# Designing an antibody Fv against Cyanothece NifK

The starting design is an antibody Fv modelled against a largely helical sequence from Cyanothece PCC 8801 NifK. All structures and binding effects described here are computed, and none has been measured.

Target: MTIEEIQGKIRRLNSKAGQMKMDLHDLAEGLPTDFEQLMDVAAATYEIYRQLDELKQQLKTLEKAK

Starting design: VH: QVQLVQSGAEVKKPGASVKVSCKAFGYTITFNYMHWVRQAPGQGLEWVGWIYIRNGKTNYAQKFQGRVTMTRDTSISTAYMELSRLRSDDTAVYYCARDNPITWASDIWGQGTMVTVSS VL: DIQMTQSPSSVSASVGDRVTIACRASESVVDDLNWYQQRPGKAPQLLIYAASKLQSGVPSRFSGSGSGTDFTLTINSLQPEDFATYYCQQNYFGPVTFGGGTKLEIK

A model of the two together, with the target as the first chain:
Amino acid sequence: MTIEEIQGKIRRLNSKAGQMKMDLHDLAEGLPTDFEQLMDVAAATYEIYRQLDELKQQLKTLEKAK
Amino acid sequence: QVQLVQSGAEVKKPGASVKVSCKAFGYTITFNYMHWVRQAPGQGLEWVGWIYIRNGKTNYAQKFQGRVTMTRDTSISTAYMELSRLRSDDTAVYYCARDNPITWASDIWGQGTMVTVSS
Amino acid sequence: DIQMTQSPSSVSASVGDRVTIACRASESVVDDLNWYQQRPGKAPQLLIYAASKLQSGVPSRFSGSGSGTDFTLTINSLQPEDFATYYCQQNYFGPVTFGGGTKLEIK
Repeated sequence: MTIEEIQGKIRRLNSKAGQMKMDLHDLAEGLPTDFEQLMDVAAATYEIYRQLDELKQQLKTLEKAK
Repeated sequence: QVQLVQSGAEVKKPGASVKVSCKAFGYTITFNYMHWVRQAPGQGLEWVGWIYIRNGKTNYAQKFQGRVTMTRDTSISTAYMELSRLRSDDTAVYYCARDNPITWASDIWGQGTMVTVSS
Repeated sequence: DIQMTQSPSSVSASVGDRVTIACRASESVVDDLNWYQQRPGKAPQLLIYAASKLQSGVPSRFSGSGSGTDFTLTINSLQPEDFATYYCQQNYFGPVTFGGGTKLEIK
């Protein structure tokens, strides 16, 4: 990926992270309602942050190599 | 077993409206996007829009803006798509499809609902 | 809107053949590119997500590659059940858009 593509994906993931944080919060406050989705919502949140961490490291490496 | 079951085939006259239902079994729909996709006979897939089930927020393809309304009722695990001012080129199979929150792809599809618009 | 162009529109092949289907986006979708299979009279089914990741339960003879604007779906050792129409789909920016489809027919 180019630097511009990495930056674009980071912006997209940050937007989705905001949505997932709100969803995780609302799910927890509404328990036991919708408890069946607890693992799915948590896994989706984790995966967003795992990708963000990886992409931010890649961006730092590419920007320093300039 | 996870599935989406849609309402039965509809025959409508031009100018009428149709409301298609999509009921989920085997999973909780609250924290999922639901897409609606249509396919005219012998043609490709066309995205109509999505609804985020928890908050009811929608996003519609431009060509359907003003004619389509997507709603849901979480108490019965059901999503709806209503298309108004029907015309003959709205004749198509209409699918609902769940978006997977990890993969961001439609991993479960309903069986489709045939809507026929004829004079 | 991001336009998705598939080629070819149809292809004839025999069981056991290797088939490659192309999908091009009008602007970069990075890796947010999905592939679906639609057998005649059936709903679409997810094959590949994130350009190259195989959906659970999909046979390993299916693979996807590419990023940015140019993507391919490859079917190795074609089976009778693989005769279907294939669609690419982007979910990166703006309205969701599908390619026009590629019909895979028995020779």

Numbering is sequential along each chain and follows no antibody scheme.

Heavy-chain CDR-H1 gathers around target Q37 and D34, while CDR-H2 meets the acidic target residues D23 and D26. CDR-H3 lies against target A43, A44 and E47 and reaches across to R12, L13 and K16. The light chain contacts target E5, K9 and R12.

## Trial 1: heavy-chain T28N + Y52H + I102L

Heavy-chain T28 touches target Q37, heavy-chain Y52 hydrogen-bonds to target D23, and heavy-chain I102 covers target A43, A44 and E47. The combination is predicted to be affinity-reducing, so the starting design remains the current lead.

New hydrogen bonds form to target D34 and Q19, but the leucine misses target A43, and heavy-chain T30 loses target D34 and Q37. These losses may outweigh the gains, though no single change can be blamed.

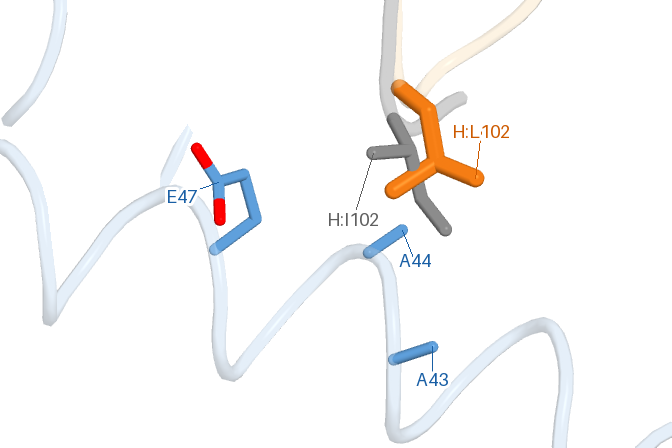
Heavy-chain I102L, with the old side chain in gray, the new one in orange, and target A43, A44 and E47 in blue. Dashes in these pictures mark polar contacts in a single prediction; the text counts only contacts that most of the models share.

## Trial 2: heavy-chain Y52G + light-chain V30L

Heavy-chain Y52 bonds to and rests against target D23, and light-chain V30 touches target E5. With these changes, the predicted interaction is severely undermined, and both are dropped.

The Fv cannot be placed reliably, so there are no new contacts to interpret. Removing the side chain that meets target D23 is one plausible cause.

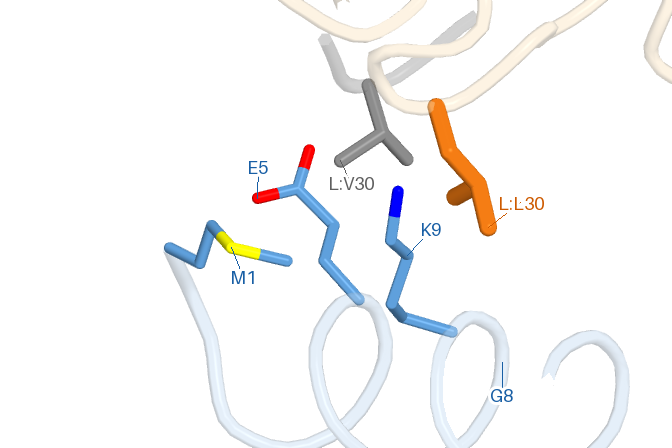
Light-chain V30L beside target M1, E5, G8 and K9.

## Trial 3: heavy-chain P101L + W104Q + light-chain D31N

Heavy-chain P101 touches target A44, and heavy-chain W104 lies against target R12, L13 and K16. Light-chain D31 forms a salt bridge with target K9. Predicted affinity improves, and this design becomes the current lead.

The leucine spans target D40, V41 and A44, and the glutamine hydrogen-bonds to target K16. The asparagine hydrogen-bonds to target K9, which also gains a salt bridge from light-chain D32. Wider nonpolar contact and a polar partner for target K16 may both help, but their contributions cannot be separated.

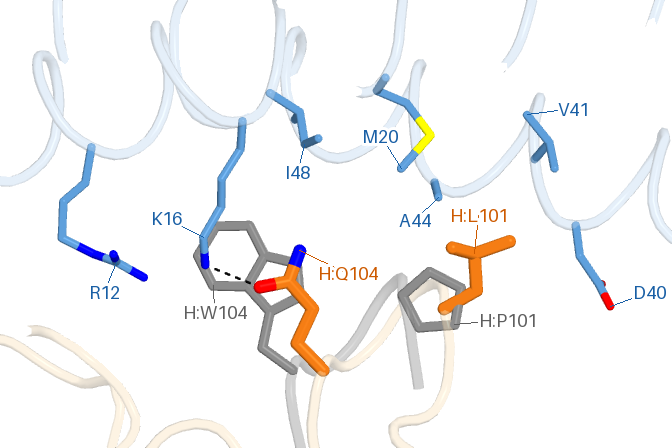
Heavy-chain P101L + W104Q among target R12, K16, M20, D40, V41, A44 and I48.

## Trial 4: heavy-chain D99E

Heavy-chain D99, in CDR-H3, has no lasting contact with the target. The change is neutral for predicted binding and is not kept. The longer glutamate finds no steady partner either, which probably explains the result.

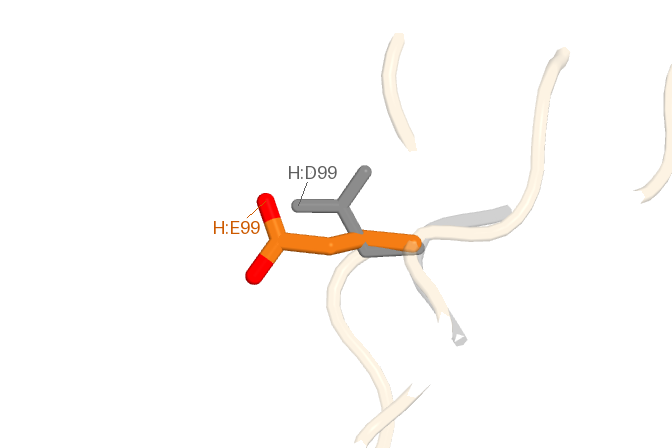
Heavy-chain D99E, with no target residue near enough to draw.

## Trial 5: heavy-chain N55S

Heavy-chain N55, in CDR-H2, makes no persistent target contact. Computed affinity after the change is essentially unchanged, and the current lead stands. Serine is likewise unengaged, so this exchange of small polar residues seems to matter little.

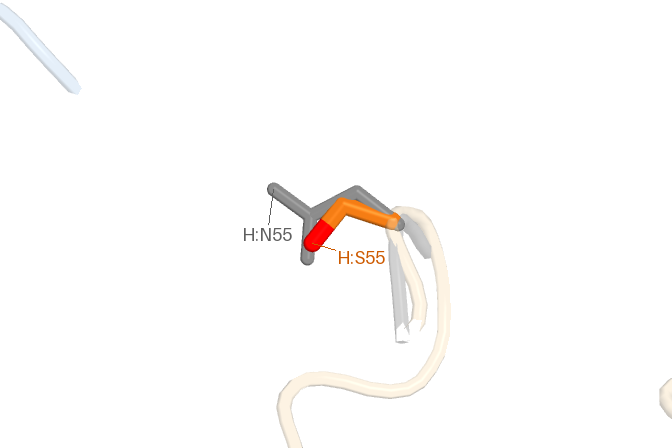
Heavy-chain N55S, with no target residue in drawing range.

## Trial 6: heavy-chain F31S + Y52N

Heavy-chain F31 nestles among target D23, L27, Q37 and V41, while heavy-chain Y52 bonds to target D23. If the binder acquires both changes, the complex is expected to be far less stable, so neither is kept.

No dependable binding arrangement emerges. Two small polar residues probably cannot replace the surface buried by two aromatic rings, especially against nonpolar target L27 and V41.

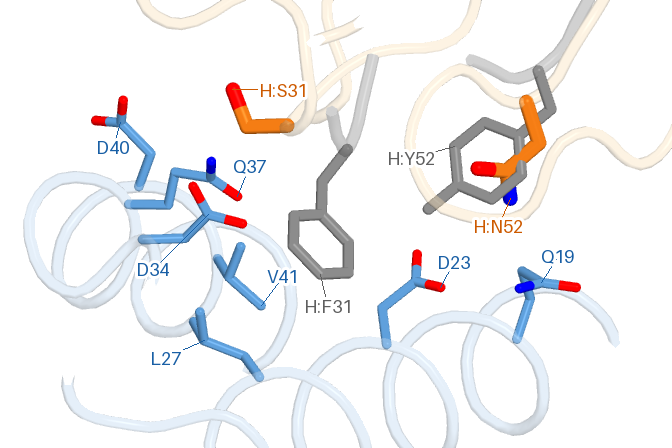
Heavy-chain F31S + Y52N near target Q19, D23, L27, Q37 and V41.

## Trial 7: heavy-chain T28N

In the current lead, heavy-chain T28 touches target D34 and Q37 and has a backbone hydrogen bond with the latter. The change is predicted to be strongly affinity-reducing and is discarded.

The asparagine retains only its packing against target Q37. As in trial 1, heavy-chain T30 loses target D34 and Q37, suggesting that asparagine unsettles this part of CDR-H1.

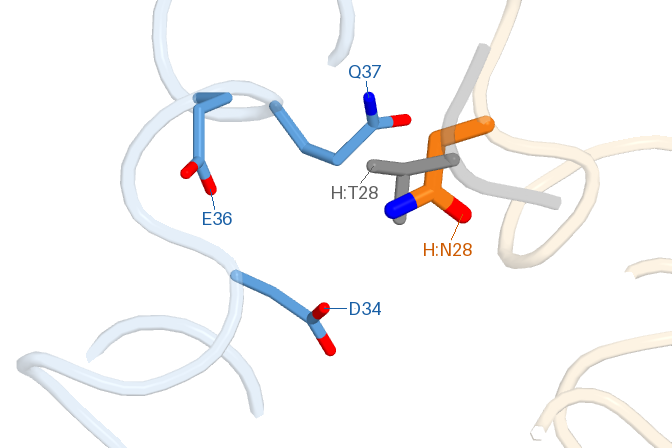
Heavy-chain T28N beside target D34, E36 and Q37.

## Trial 8: heavy-chain T28P + light-chain N31G + Y92L

Heavy-chain T28 meets target D34 and Q37, light-chain N31 bonds to target K9, and light-chain Y92 lies against target R12. These changes greatly undermine the modelled interaction, and the current lead stays.

Proline trades target D34 for E36 while holding Q37, leucine preserves the contacts with target R12, and glycine lets go of target K9. That lost bond or altered loop flexibility could be responsible, but the trial isolates neither.

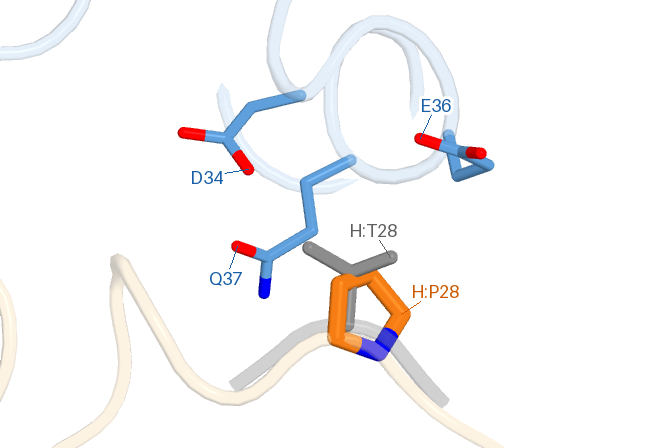
Heavy-chain T28P beside target D34, E36 and Q37.

## Trial 9: heavy-chain T28G

This change removes the heavy-chain T28 side chain from beside target D34 and Q37. Predicted affinity is maintained, and the current lead keeps threonine.

The backbone hydrogen bond with target Q37 survives, and heavy-chain F31 picks up contact with target D34. The threonine side chain thus appears dispensable, perhaps because the phenylalanine compensates.

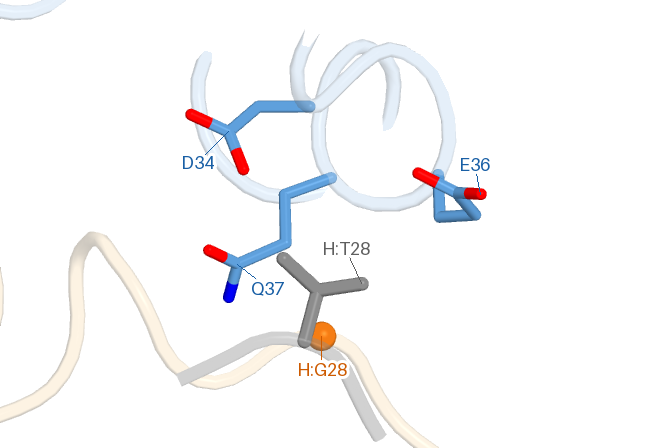
Heavy-chain T28G beside target D34, E36 and Q37.

## Trial 10: heavy-chain Y52H

Heavy-chain Y52 both touches and hydrogen-bonds to target D23. The change is favorable for predicted binding and enters the current lead.

Histidine keeps that bond and leans against target Q19. Heavy-chain F31 gains target D26, and light-chain Y92 bonds to the backbone of target G8, although heavy-chain L101 loses target A44. A close approach between positive light-chain K53 and target R50 also disappears. The smaller ring may let the Fv seat better, a benefit apparently masked by the other changes in trial 1.

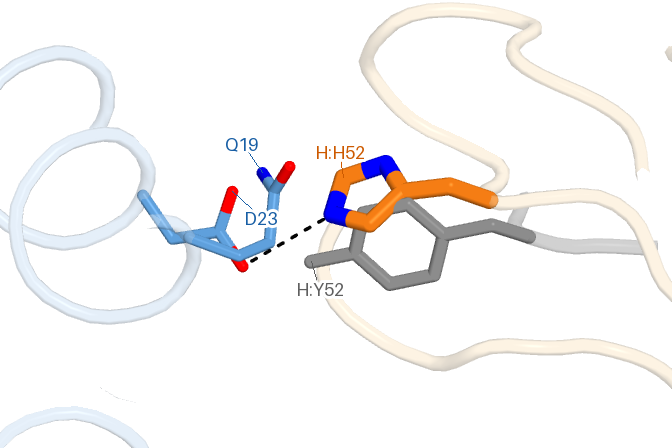
Heavy-chain Y52H beside target Q19 and D23.

## Trial 11: heavy-chain T28N

Heavy-chain T28 still touches target D34 and Q37 in the updated lead. Computed affinity after the change is sharply reduced, so threonine stays.

The asparagine hydrogen-bonds to target D34 in place of packing against it, and keeps the contacts with target Q37. Heavy-chain T30 loses nothing this time, so its disruption cannot be the whole explanation for trial 7. The contacts do not account for so large a penalty.

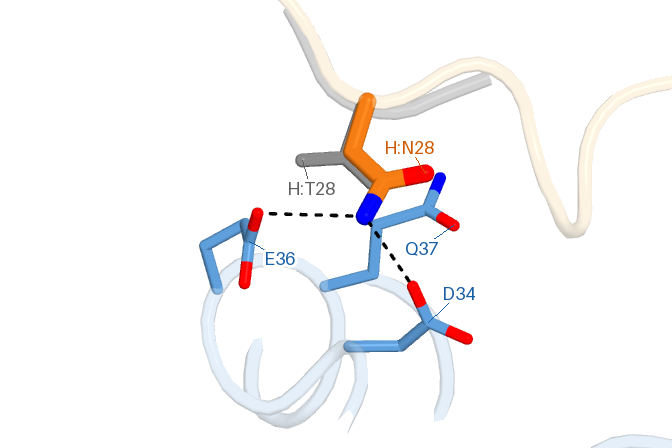
Heavy-chain T28N with target D34, E36 and Q37.

## Trial 12: heavy-chain R54H + light-chain V96D

Heavy-chain R54 now rests against target D26 without its original salt bridge, and light-chain V96, in CDR-L3, has no steady target contact. With both changes, the complex is expected to be more stable, and the pair joins the current lead.

Histidine keeps the packing and adds a hydrogen bond to target D26, while the aspartate stays unengaged. The compact hydrogen-bond donor is the more visible explanation, but an indirect light-chain effect remains possible.

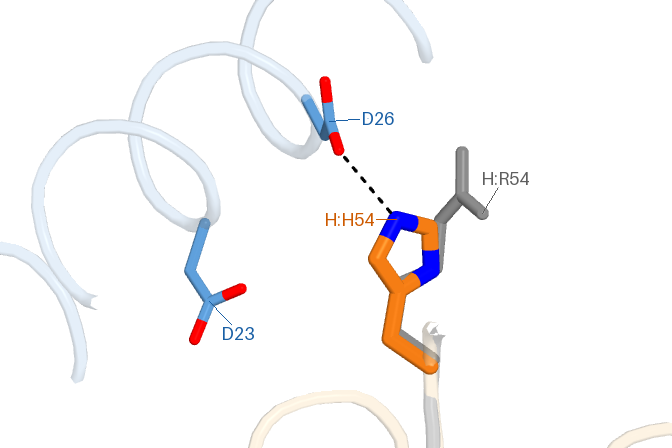
Heavy-chain R54H beside target D23 and D26.

## Trial 13: heavy-chain D99E + light-chain Y92F

Heavy-chain D99 has no regular target partner. Light-chain Y92 bonds to the backbone of target G8 and touches target K9 and R12. The pair is predicted to be affinity-neutral and is not carried forward.

Glutamate forms a salt bridge with target K16, which loses its hydrogen bond to heavy-chain Q104. Phenylalanine, lacking the hydroxyl, touches target G8 without bonding to it, while target R12 gains several polar contacts. These gains and losses plausibly cancel.

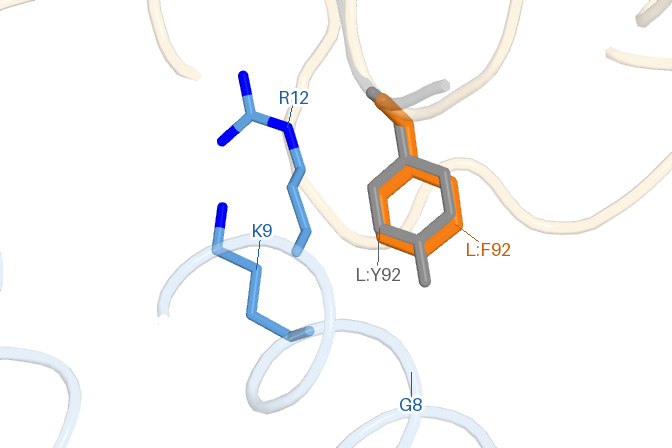
Light-chain Y92F beside target G8, K9 and R12.

## Trial 14: heavy-chain T30N + F31L + light-chain N31W

Heavy-chain T30 bonds to target D34 and Q37, and heavy-chain F31 contacts target D23, D26, L27, Q37 and V41. Light-chain N31 only grazes target K9. The predicted interaction is badly undermined by these changes, and all are dropped.

The new asparagine merely brushes target Q37, the leucine retains only target D23, and heavy-chain N32 loses its bond to target Q37. Tryptophan reaches target M1, K9 and L55, but apparently cannot offset the loosening of CDR-H1.

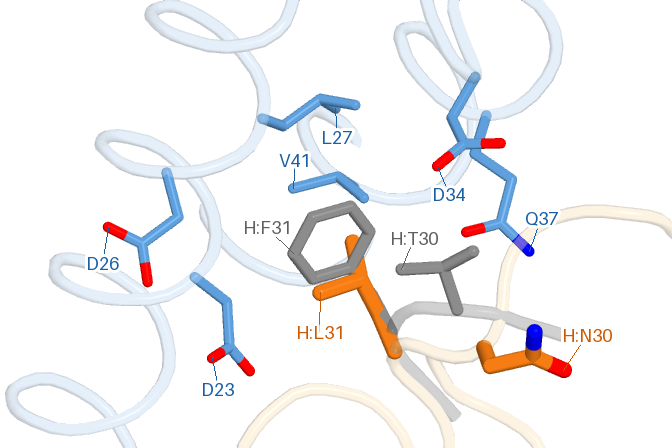
Heavy-chain T30N + F31L among target D23, D26, L27, D34, Q37 and V41.

## Trial 15: heavy-chain T28S

Heavy-chain T28, which lies against target D34 and Q37, loses a methyl group in this change. Predicted affinity worsens, and the current lead is retained.

Serine swaps packing against target D34 for a hydrogen bond, and heavy-chain F31 loses target D26. Since glycine is tolerated, the missing methyl alone is an unlikely cause. Serine and asparagine may instead favor polar interactions that shift the loop.

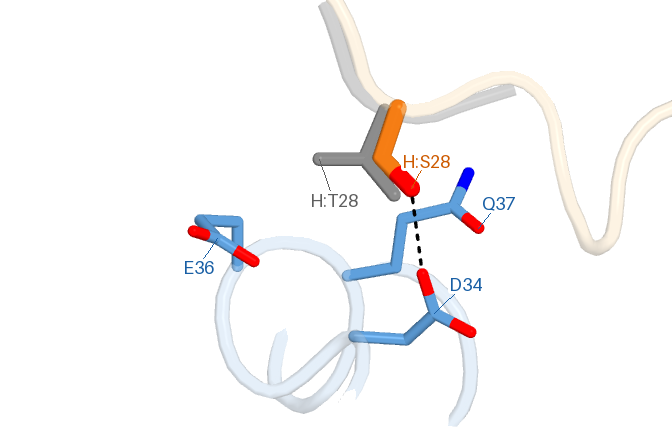
Heavy-chain T28S beside target D34, E36 and Q37.

## Trial 16: light-chain G94S

Light-chain G94, in CDR-L3, makes no sustained target contact. The change is neutral for modelled binding and is left out.

Serine also stays unengaged. Target R12 gains polar contacts with light-chain D32 and N91 but loses light-chain F93, seemingly an even exchange.

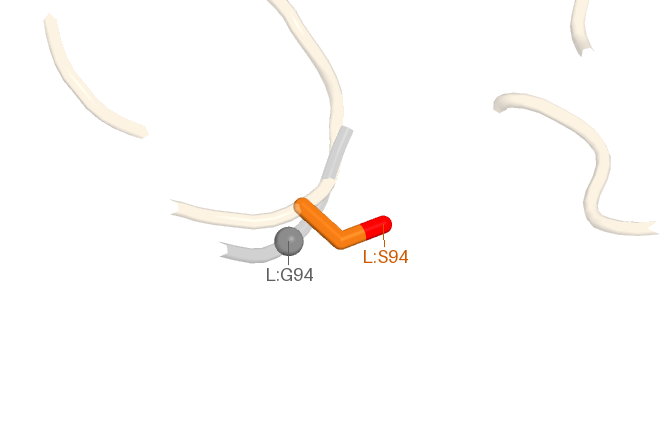
Light-chain G94S, with no target residue close enough to show.

## Trial 17: heavy-chain D99E

Heavy-chain D99 still lacks a steady target partner. Predicted affinity after the change is about the same, so aspartate remains.

Glutamate only skims target K16, probably too lightly to matter. Light-chain N91 gains a backbone hydrogen bond with target R12, while some light-chain packing against target K9 and R12 is lost.

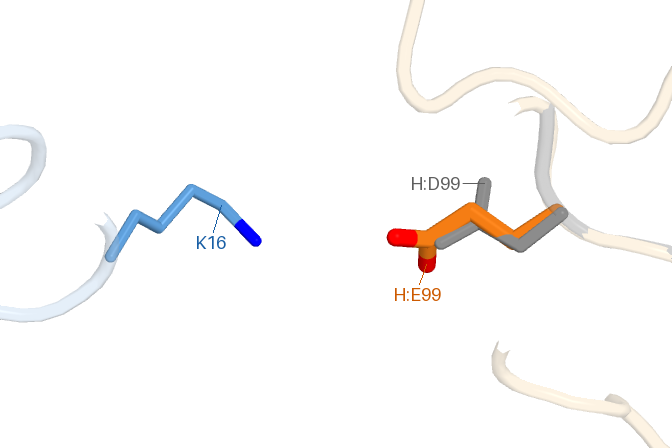
Heavy-chain D99E near target K16.

## The final design and what the target favors

The best design is the lead from trial 12, carrying heavy-chain Y52H + R54H + P101L + W104Q and light-chain D31N + V96D. It is predicted to bind far better than the starting design, and its interface is modelled with confidence.

Final design: VH: QVQLVQSGAEVKKPGASVKVSCKAFGYTITFNYMHWVRQAPGQGLEWVGWIHIHNGKTNYAQKFQGRVTMTRDTSISTAYMELSRLRSDDTAVYYCARDNLITQASDIWGQGTMVTVSS VL: DIQMTQSPSSVSASVGDRVTIACRASESVVNDLNWYQQRPGKAPQLLIYAASKLQSGVPSRFSGSGSGTDFTLTINSLQPEDFATYYCQQNYFGPDTFGGGTKLEIK

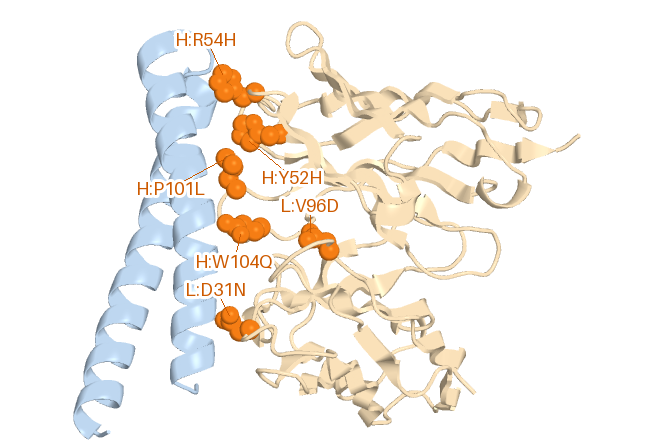
The whole final complex, with the target in pale blue, the binder in pale orange, and side chains that differ from the start as orange spheres.

The predictions favor an intact CDR-H1 around target D34 and Q37, with heavy-chain T28, T30 and N32 supplying hydrogen bonds and aromatic heavy-chain F31 reaching target L27 and V41. Opposite target D23 and D26, they favor compact hydrogen-bonding rings at heavy-chain H52 and H54. Nonpolar heavy-chain L101 and I102 suit the target helix from D40 to E47. Polar heavy-chain Q104 suits target K16, and acidic light-chain D32 and aromatic light-chain Y92 suit the area around target K9. Of the retained changes, only heavy-chain Y52H is shown to help on its own.

The predictions argue against asparagine or serine at heavy-chain position 28, even when they add a hydrogen bond, and against combinations that remove the ring at heavy-chain position 31 or 52. They offer little reward for conservative changes at heavy-chain positions 55 and 99 or light-chain position 94.